# Editing a helical minibinder against a cupin domain

The target was a cupin type-2 domain-containing protein: MDKANIFGNLAKDLTREQFEPIVSTDGVLVERITSKAHVTPAGQWYDQERSEWVMVMQGAAKLEFETGEMLLLKQGDYVNIDSHVKHRVAWTCEQAETIWLAVHY

The starting design was a 73-residue minibinder: GLMSRIIFKIDRFKREVLQLRAEGKDTEEFKKFKKEKAEEILKAMEVAAKDGSEKSKKKLEQLKKQLKKVVEQ

Predicted structure:
Amino acid sequence: MDKANIFGNLAKDLTREQFEPIVSTDGVLVERITSKAHVTPAGQWYDQERSEWVMVMQGAAKLEFETGEMLLLKQGDYVNIDSHVKHRVAWTCEQAETIWLAVHY
Amino acid sequence: GLMSRIIFKIDRFKREVLQLRAEGKDTEEFKKFKKEKAEEILKAMEVAAKDGSEKSKKKLEQLKKQLKKVVEQ
């Protein structure tokens, strides 16, 4: 059993979002996501088999849903995205890292 | 179970394809990545099919169609 800190030891290369598993079981995947100025291109959508609960631990991001709804997420904000609900990352902060905690279930 | 692991692999693959598409669609490296990852997932599906019920086989058929779509985009 090893203690870790979600803000520690961030990936240095953020030309792409970095996805780091924390817990990986048959029923749940918990991961840290680190983003900086990342955007899913308009018209492209995540459409996942699993539901996802996601929280912004630091930084800021916007999610766009296929309905046209936009959600600004700041530190401490979270959302649950049901299976097959189409969404994309419309914006992430350019000035600092955005750290997400994501739970896929 | 093994089916659940396959589902997580497919969701990760979808995510990786979207990231690489944003950077440079249709590069030779991107096409190679998609084919290699899809083959890896297909091998895992073959193992699951050996132990599979009829319900599992139907789900695997659906997942194979999704995998093909990801490779083709």

The binder laid its first helix across the target's loops and strands. Binder Phe8 rested against target Gly27, Val28, Leu29, Arg50 and His104, while binder Asp11 and Lys14 met the backbone of the target loop spanning Asp47 to Arg50. Farther along, the helix passed target Phe19, Tyr46 and Gln44, ending near target Arg16. The third helix also reached target Glu49.

All contacts and outcomes described here came from predicted structures and the scoring of their interfaces, not from measurement.

## Round 1: Arg21Tyr + Glu23Asn

Arg21Tyr + Glu23Asn, at the end of the first helix, was predicted to weaken binding. Binder Arg21 had rested on target Gln44, whereas the tyrosine leaned on target Pro41. Binder Glu23 had formed a salt bridge with target Arg16, which the shorter, neutral asparagine only grazed. Losing that charge pair may have mattered, but neither edit was tested alone.

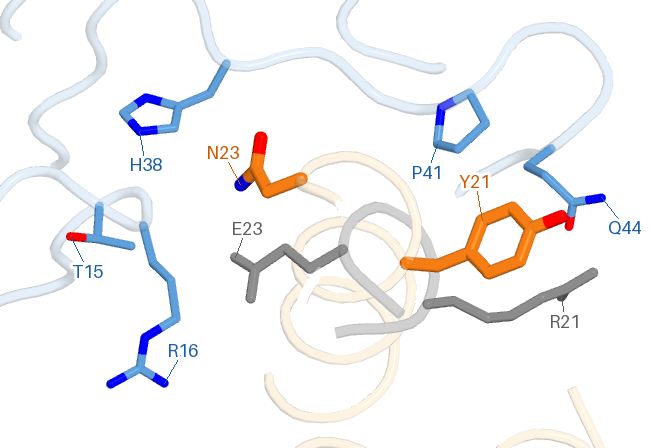
Arg21Tyr + Glu23Asn near target Arg16, Pro41 and Gln44, with old side chains gray, new ones orange and target residues blue. Throughout, dashed lines are the polar contacts of just the one model drawn; the discussion ignores those that don't recur across predictions.

## Round 2: Asp11Glu

Asp11Glu was inferior by the score to the starting design, still the incumbent. In the middle of the first helix, the aspartate had hydrogen-bonded to the backbone of target Glu49 and Arg50. The glutamate could not be placed reliably. It kept the charge but added a methylene, suggesting that reach mattered here.

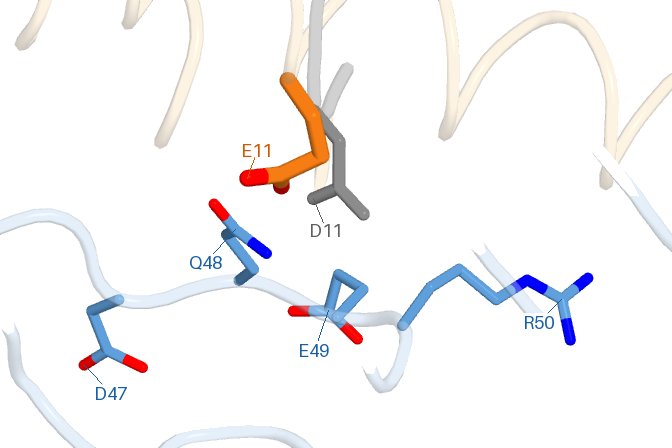
Asp11Glu beside target Asp47, Gln48, Glu49 and Arg50.

## Round 3: Ile7Leu

Ile7Leu was predicted to be neutral and was not kept. Both isomers lay against target Glu49 and Arg50, so moving the branch point of a hydrocarbon side chain apparently meant little to this charged patch.

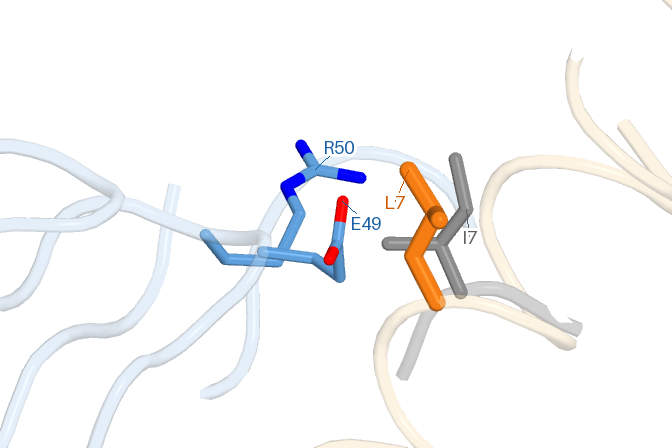
Ile7Leu beside target Glu49 and Arg50.

## Round 4: Gly1Tyr

Gly1Tyr left predicted affinity about the same, and the incumbent stayed. The binder's N-terminal glycine had made a backbone hydrogen bond to target Asp26, and tyrosine packed against that residue instead. The exchange may have been roughly even.

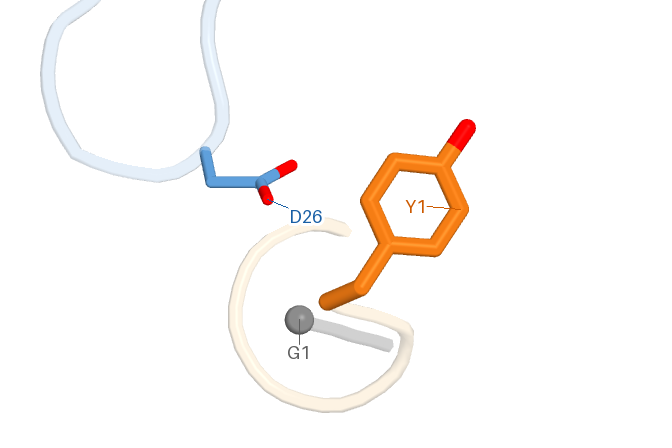
Gly1Tyr next to target Asp26.

## Round 5: Leu18Ser

Leu18Ser was expected to reduce affinity. Late in the first helix, leucine had nestled against target Gln44 and Tyr46. Serine hydrogen-bonded to Gln44 but gave up Tyr46, and a small polar group was probably poor compensation for nonpolar contact with an aromatic residue.

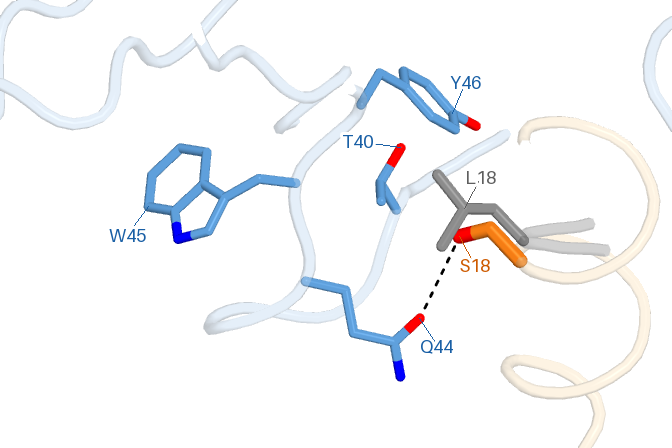
Leu18Ser near target Gln44, Trp45 and Tyr46.

## Round 6: Asp11Tyr + Glu23Met

Asp11Tyr + Glu23Met was predicted to be deleterious. The tyrosine touched target Tyr46, Gln48 and His104 and hydrogen-bonded to Gln48, but the aspartate's bonds to the target backbone disappeared and the binder shifted. Methionine lost the salt bridge to target Arg16 and merely brushed target Thr15 and His38. Either loss could have contributed.

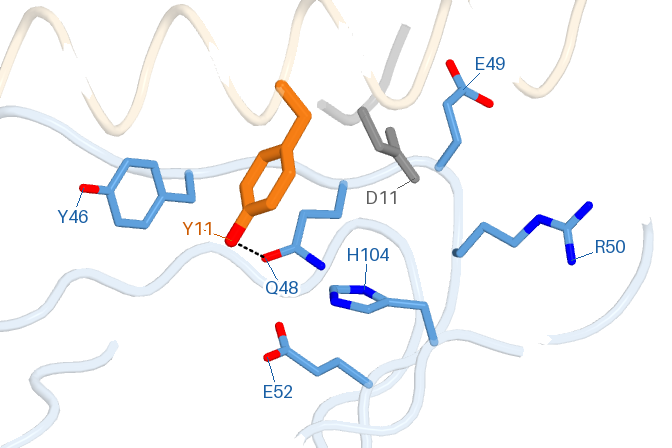
Asp11Tyr among target Tyr46, Gln48, Glu49, Arg50 and His104.

## Round 7: Gln19Asn

Gln19Asn was about level with the incumbent by the score and was set aside. Glutamine had bonded to the backbone of target Glu17 and touched target Phe19. The shorter amide hydrogen-bonded to target Glu17 and Tyr46, apparently a comparable arrangement.

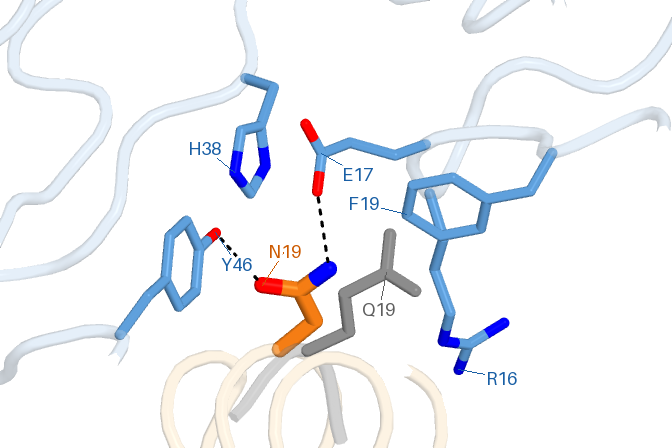
Gln19Asn near target Glu17, Phe19 and Tyr46.

## Round 8: Leu18Ala

Leu18Ala was predicted to weaken binding. Alanine still touched target Tyr46 but no longer reached target Gln44. Together with the serine result, this suggested that the position needed some bulk, and that being nonpolar was not enough.

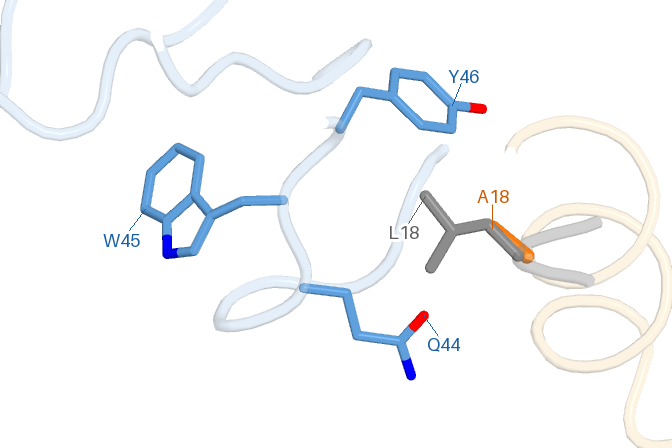
Leu18Ala beside target Gln44, Trp45 and Tyr46.

## Round 9: Ile7Glu

Ile7Glu was expected to enhance affinity, and this design became the incumbent. Glutamate preserved the packing against target Glu49 and Arg50 and added a salt bridge to Arg50, although it sat near the like charge of Glu49. Binder Lys14 and Arg15 gained salt bridges to target Glu49 and Glu52, respectively, while some contacts with target Asp26 and Glu17 were lost. Since leucine had made no difference here, charge pairing was the likely benefit.

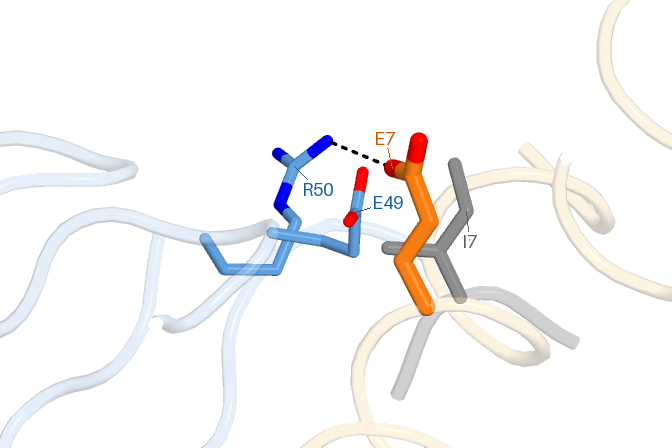
Ile7Glu beside target Glu49 and Arg50.

## Round 10: Glu29Ala

Glu29Ala, in the binder's second helix, was superior by the score and was carried forward with Ile7Glu. Neither side chain had a stable contact with the target. Elsewhere, binder Gln19 regained its bond to the backbone of target Glu17, while binder Arg12 lost contact with target Phe19 and Glu31. These mixed changes did not explain the gain.

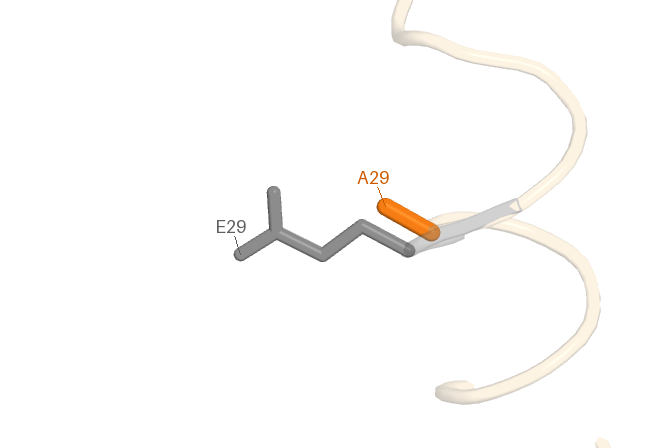
Glu29Ala, with the old binder overlaid on the new pose and no target residue close enough to draw.

## Round 11: Ser4Asn + Leu60Phe

Ser4Asn + Leu60Phe was predicted to strengthen binding, and both edits joined the incumbent. Near the start of the first helix, serine had hydrogen-bonded to target Arg50. Asparagine kept that bond, packed against Arg50 and also bonded to the backbone of target Asp26, as an amide that both donates and accepts can do. Binder position 60, in the third helix, had no lasting target contact before or after. The credit could not be divided between the edits.

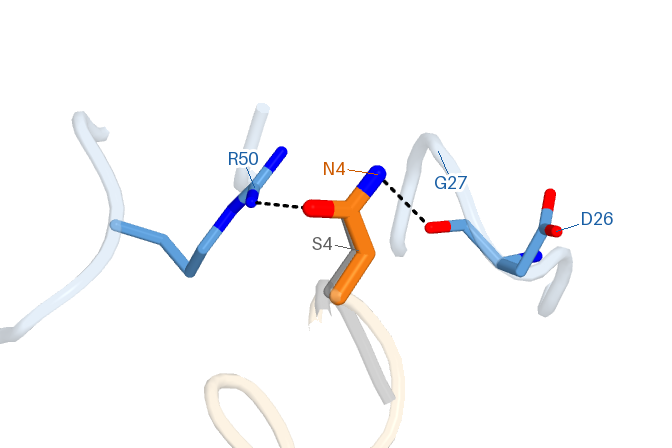
Ser4Asn near target Asp26, Gly27 and Arg50.

## Round 12: Leu18Met

Leu18Met was expected to reduce affinity sharply. Methionine retained leucine's contacts with target Gln44 and Tyr46 and added target Trp45, so the contacts alone did not account for the drop. With serine and alanine also disfavored, leucine's branched shape may have fitted better than either a small side chain or a long, flexible one.

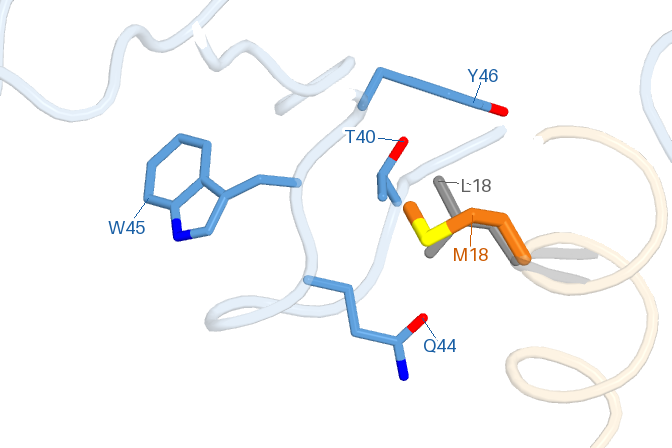
Leu18Met near target Gln44, Trp45 and Tyr46.

## Round 13: Lys55Glu

Lys55Glu, in the third helix, was far inferior by the score. Neither residue engaged the target consistently, though binder Gln19 lost its bond to the backbone of target Glu17. Reversing a positive charge might have been unfavorable toward this acidic site, but no direct contact showed it.

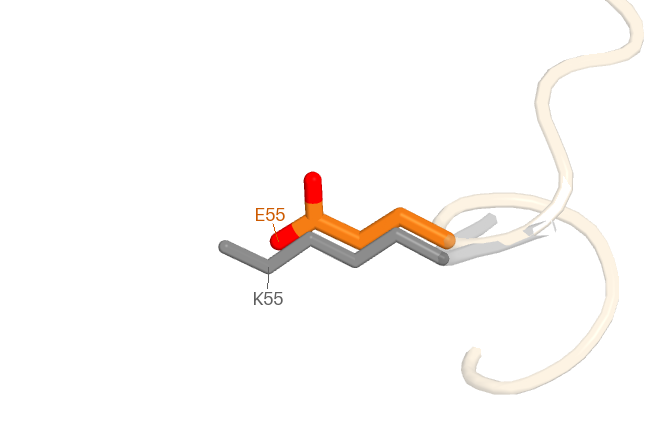
Lys55Glu, with no target residue near enough to be drawn.

## Round 14: Met3Glu

Met3Glu was predicted to be strongly deleterious. This position, early in the first helix, had no persistent target contact in either form. Binder Ile10 and Gln66 lost their packing against target Glu49, and binder Gln19 again lost its backbone partner. The effect seemed indirect, and its cause remained unclear.

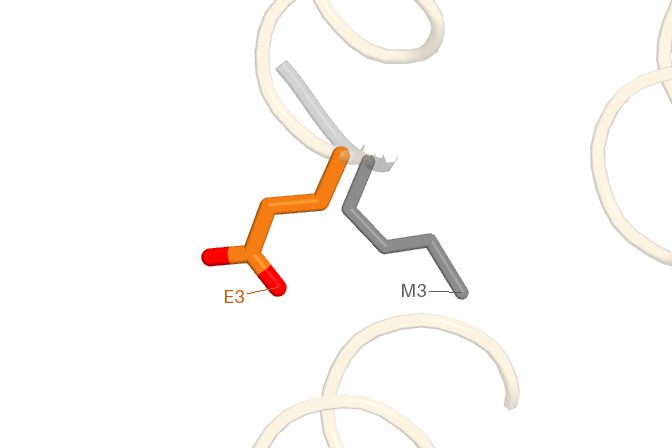
Met3Glu, with no target residue within drawing range.

## Round 15: Phe8His

Phe8His was predicted to weaken binding greatly. Histidine stayed against target Leu29, Arg50 and His104 but lost target Gly27 and Val28, and binder Asn4 lost its bond to the backbone of target Asp26. The smaller, more polar ring probably covered this partly hydrophobic patch less well.

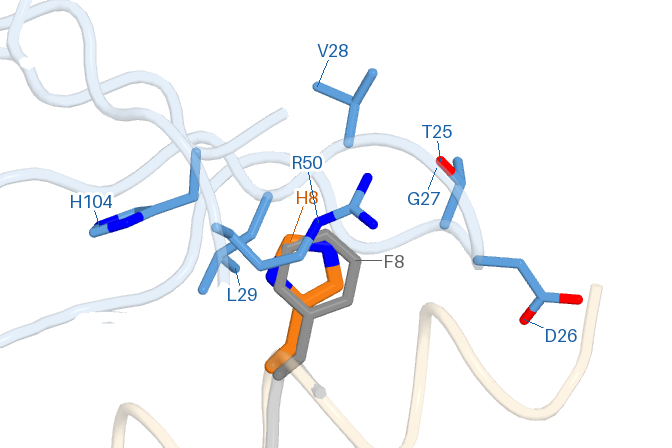
Phe8His among target Gly27, Val28, Leu29, Arg50 and His104.

## Round 16: Glu23Met + Gly24Asp

Glu23Met + Gly24Asp was expected to reduce affinity by a large margin. Methionine replaced the salt bridge to target Arg16 with a glancing touch. Binder position 24 made no regular target contact either way, but replacing a loop glycine may have restricted the turn after the helix. The effects could not be separated.

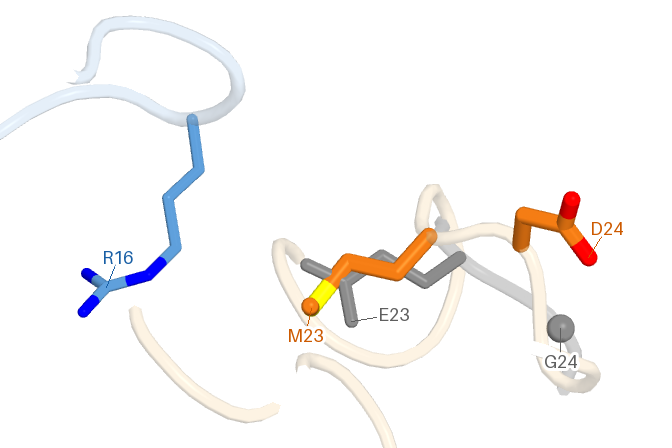
Glu23Met + Gly24Asp near target Arg16.

## The final design

The best design carried Ser4Asn + Ile7Glu + Glu29Ala + Leu60Phe. It was far superior to the start by the score, and its interface was predicted with confidence.

Its sequence was: GLMNRIEFKIDRFKREVLQLRAEGKDTEAFKKFKKEKAEEILKAMEVAAKDGSEKSKKKFEQLKKQLKKVVEQ

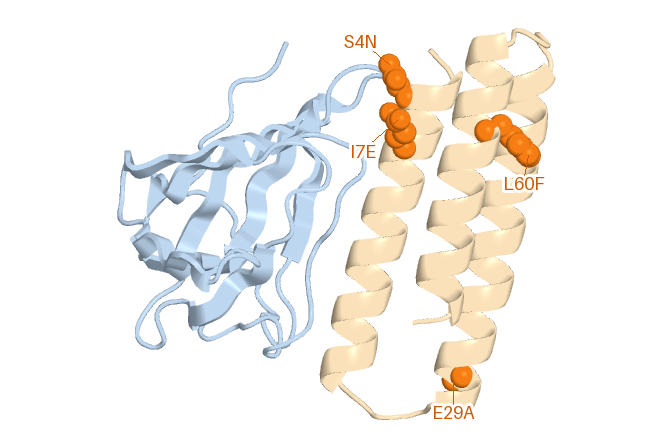
The final complex, with the target pale blue, the binder pale orange and side chains that differ from the start as orange spheres.

## What this target wants from a binder

The predictions favored an interface carried by the first helix, with a large nonpolar ring at binder position 8 and leucine at position 18, against target Gln44 and Tyr46. Between them, they favored a short aspartate at position 11, bonding to the backbone of target Glu49 and Arg50.

Around this core, the favored design paired charges: binder Glu7 with target Arg50, binder Lys14 with target Glu49, binder Arg15 with target Glu31, and binder Glu23 with target Arg16. Of these, only Glu7 was supported by a single edit. Binder Asn4 and Phe60 were favored as a pair, while positions 1 and 19 tolerated the replacements tried.

The predictions argued against shrinking Leu18 or making it more flexible, enlarging Asp11, and putting a smaller polar ring in place of Phe8. Every design lacking Glu23 also scored worse, though each carried another edit. Finally, glutamate at binder positions 3 and 55 was strongly disfavored, and alanine was preferred to it at position 29, so acidic residues deserve caution where they have no partner on the target.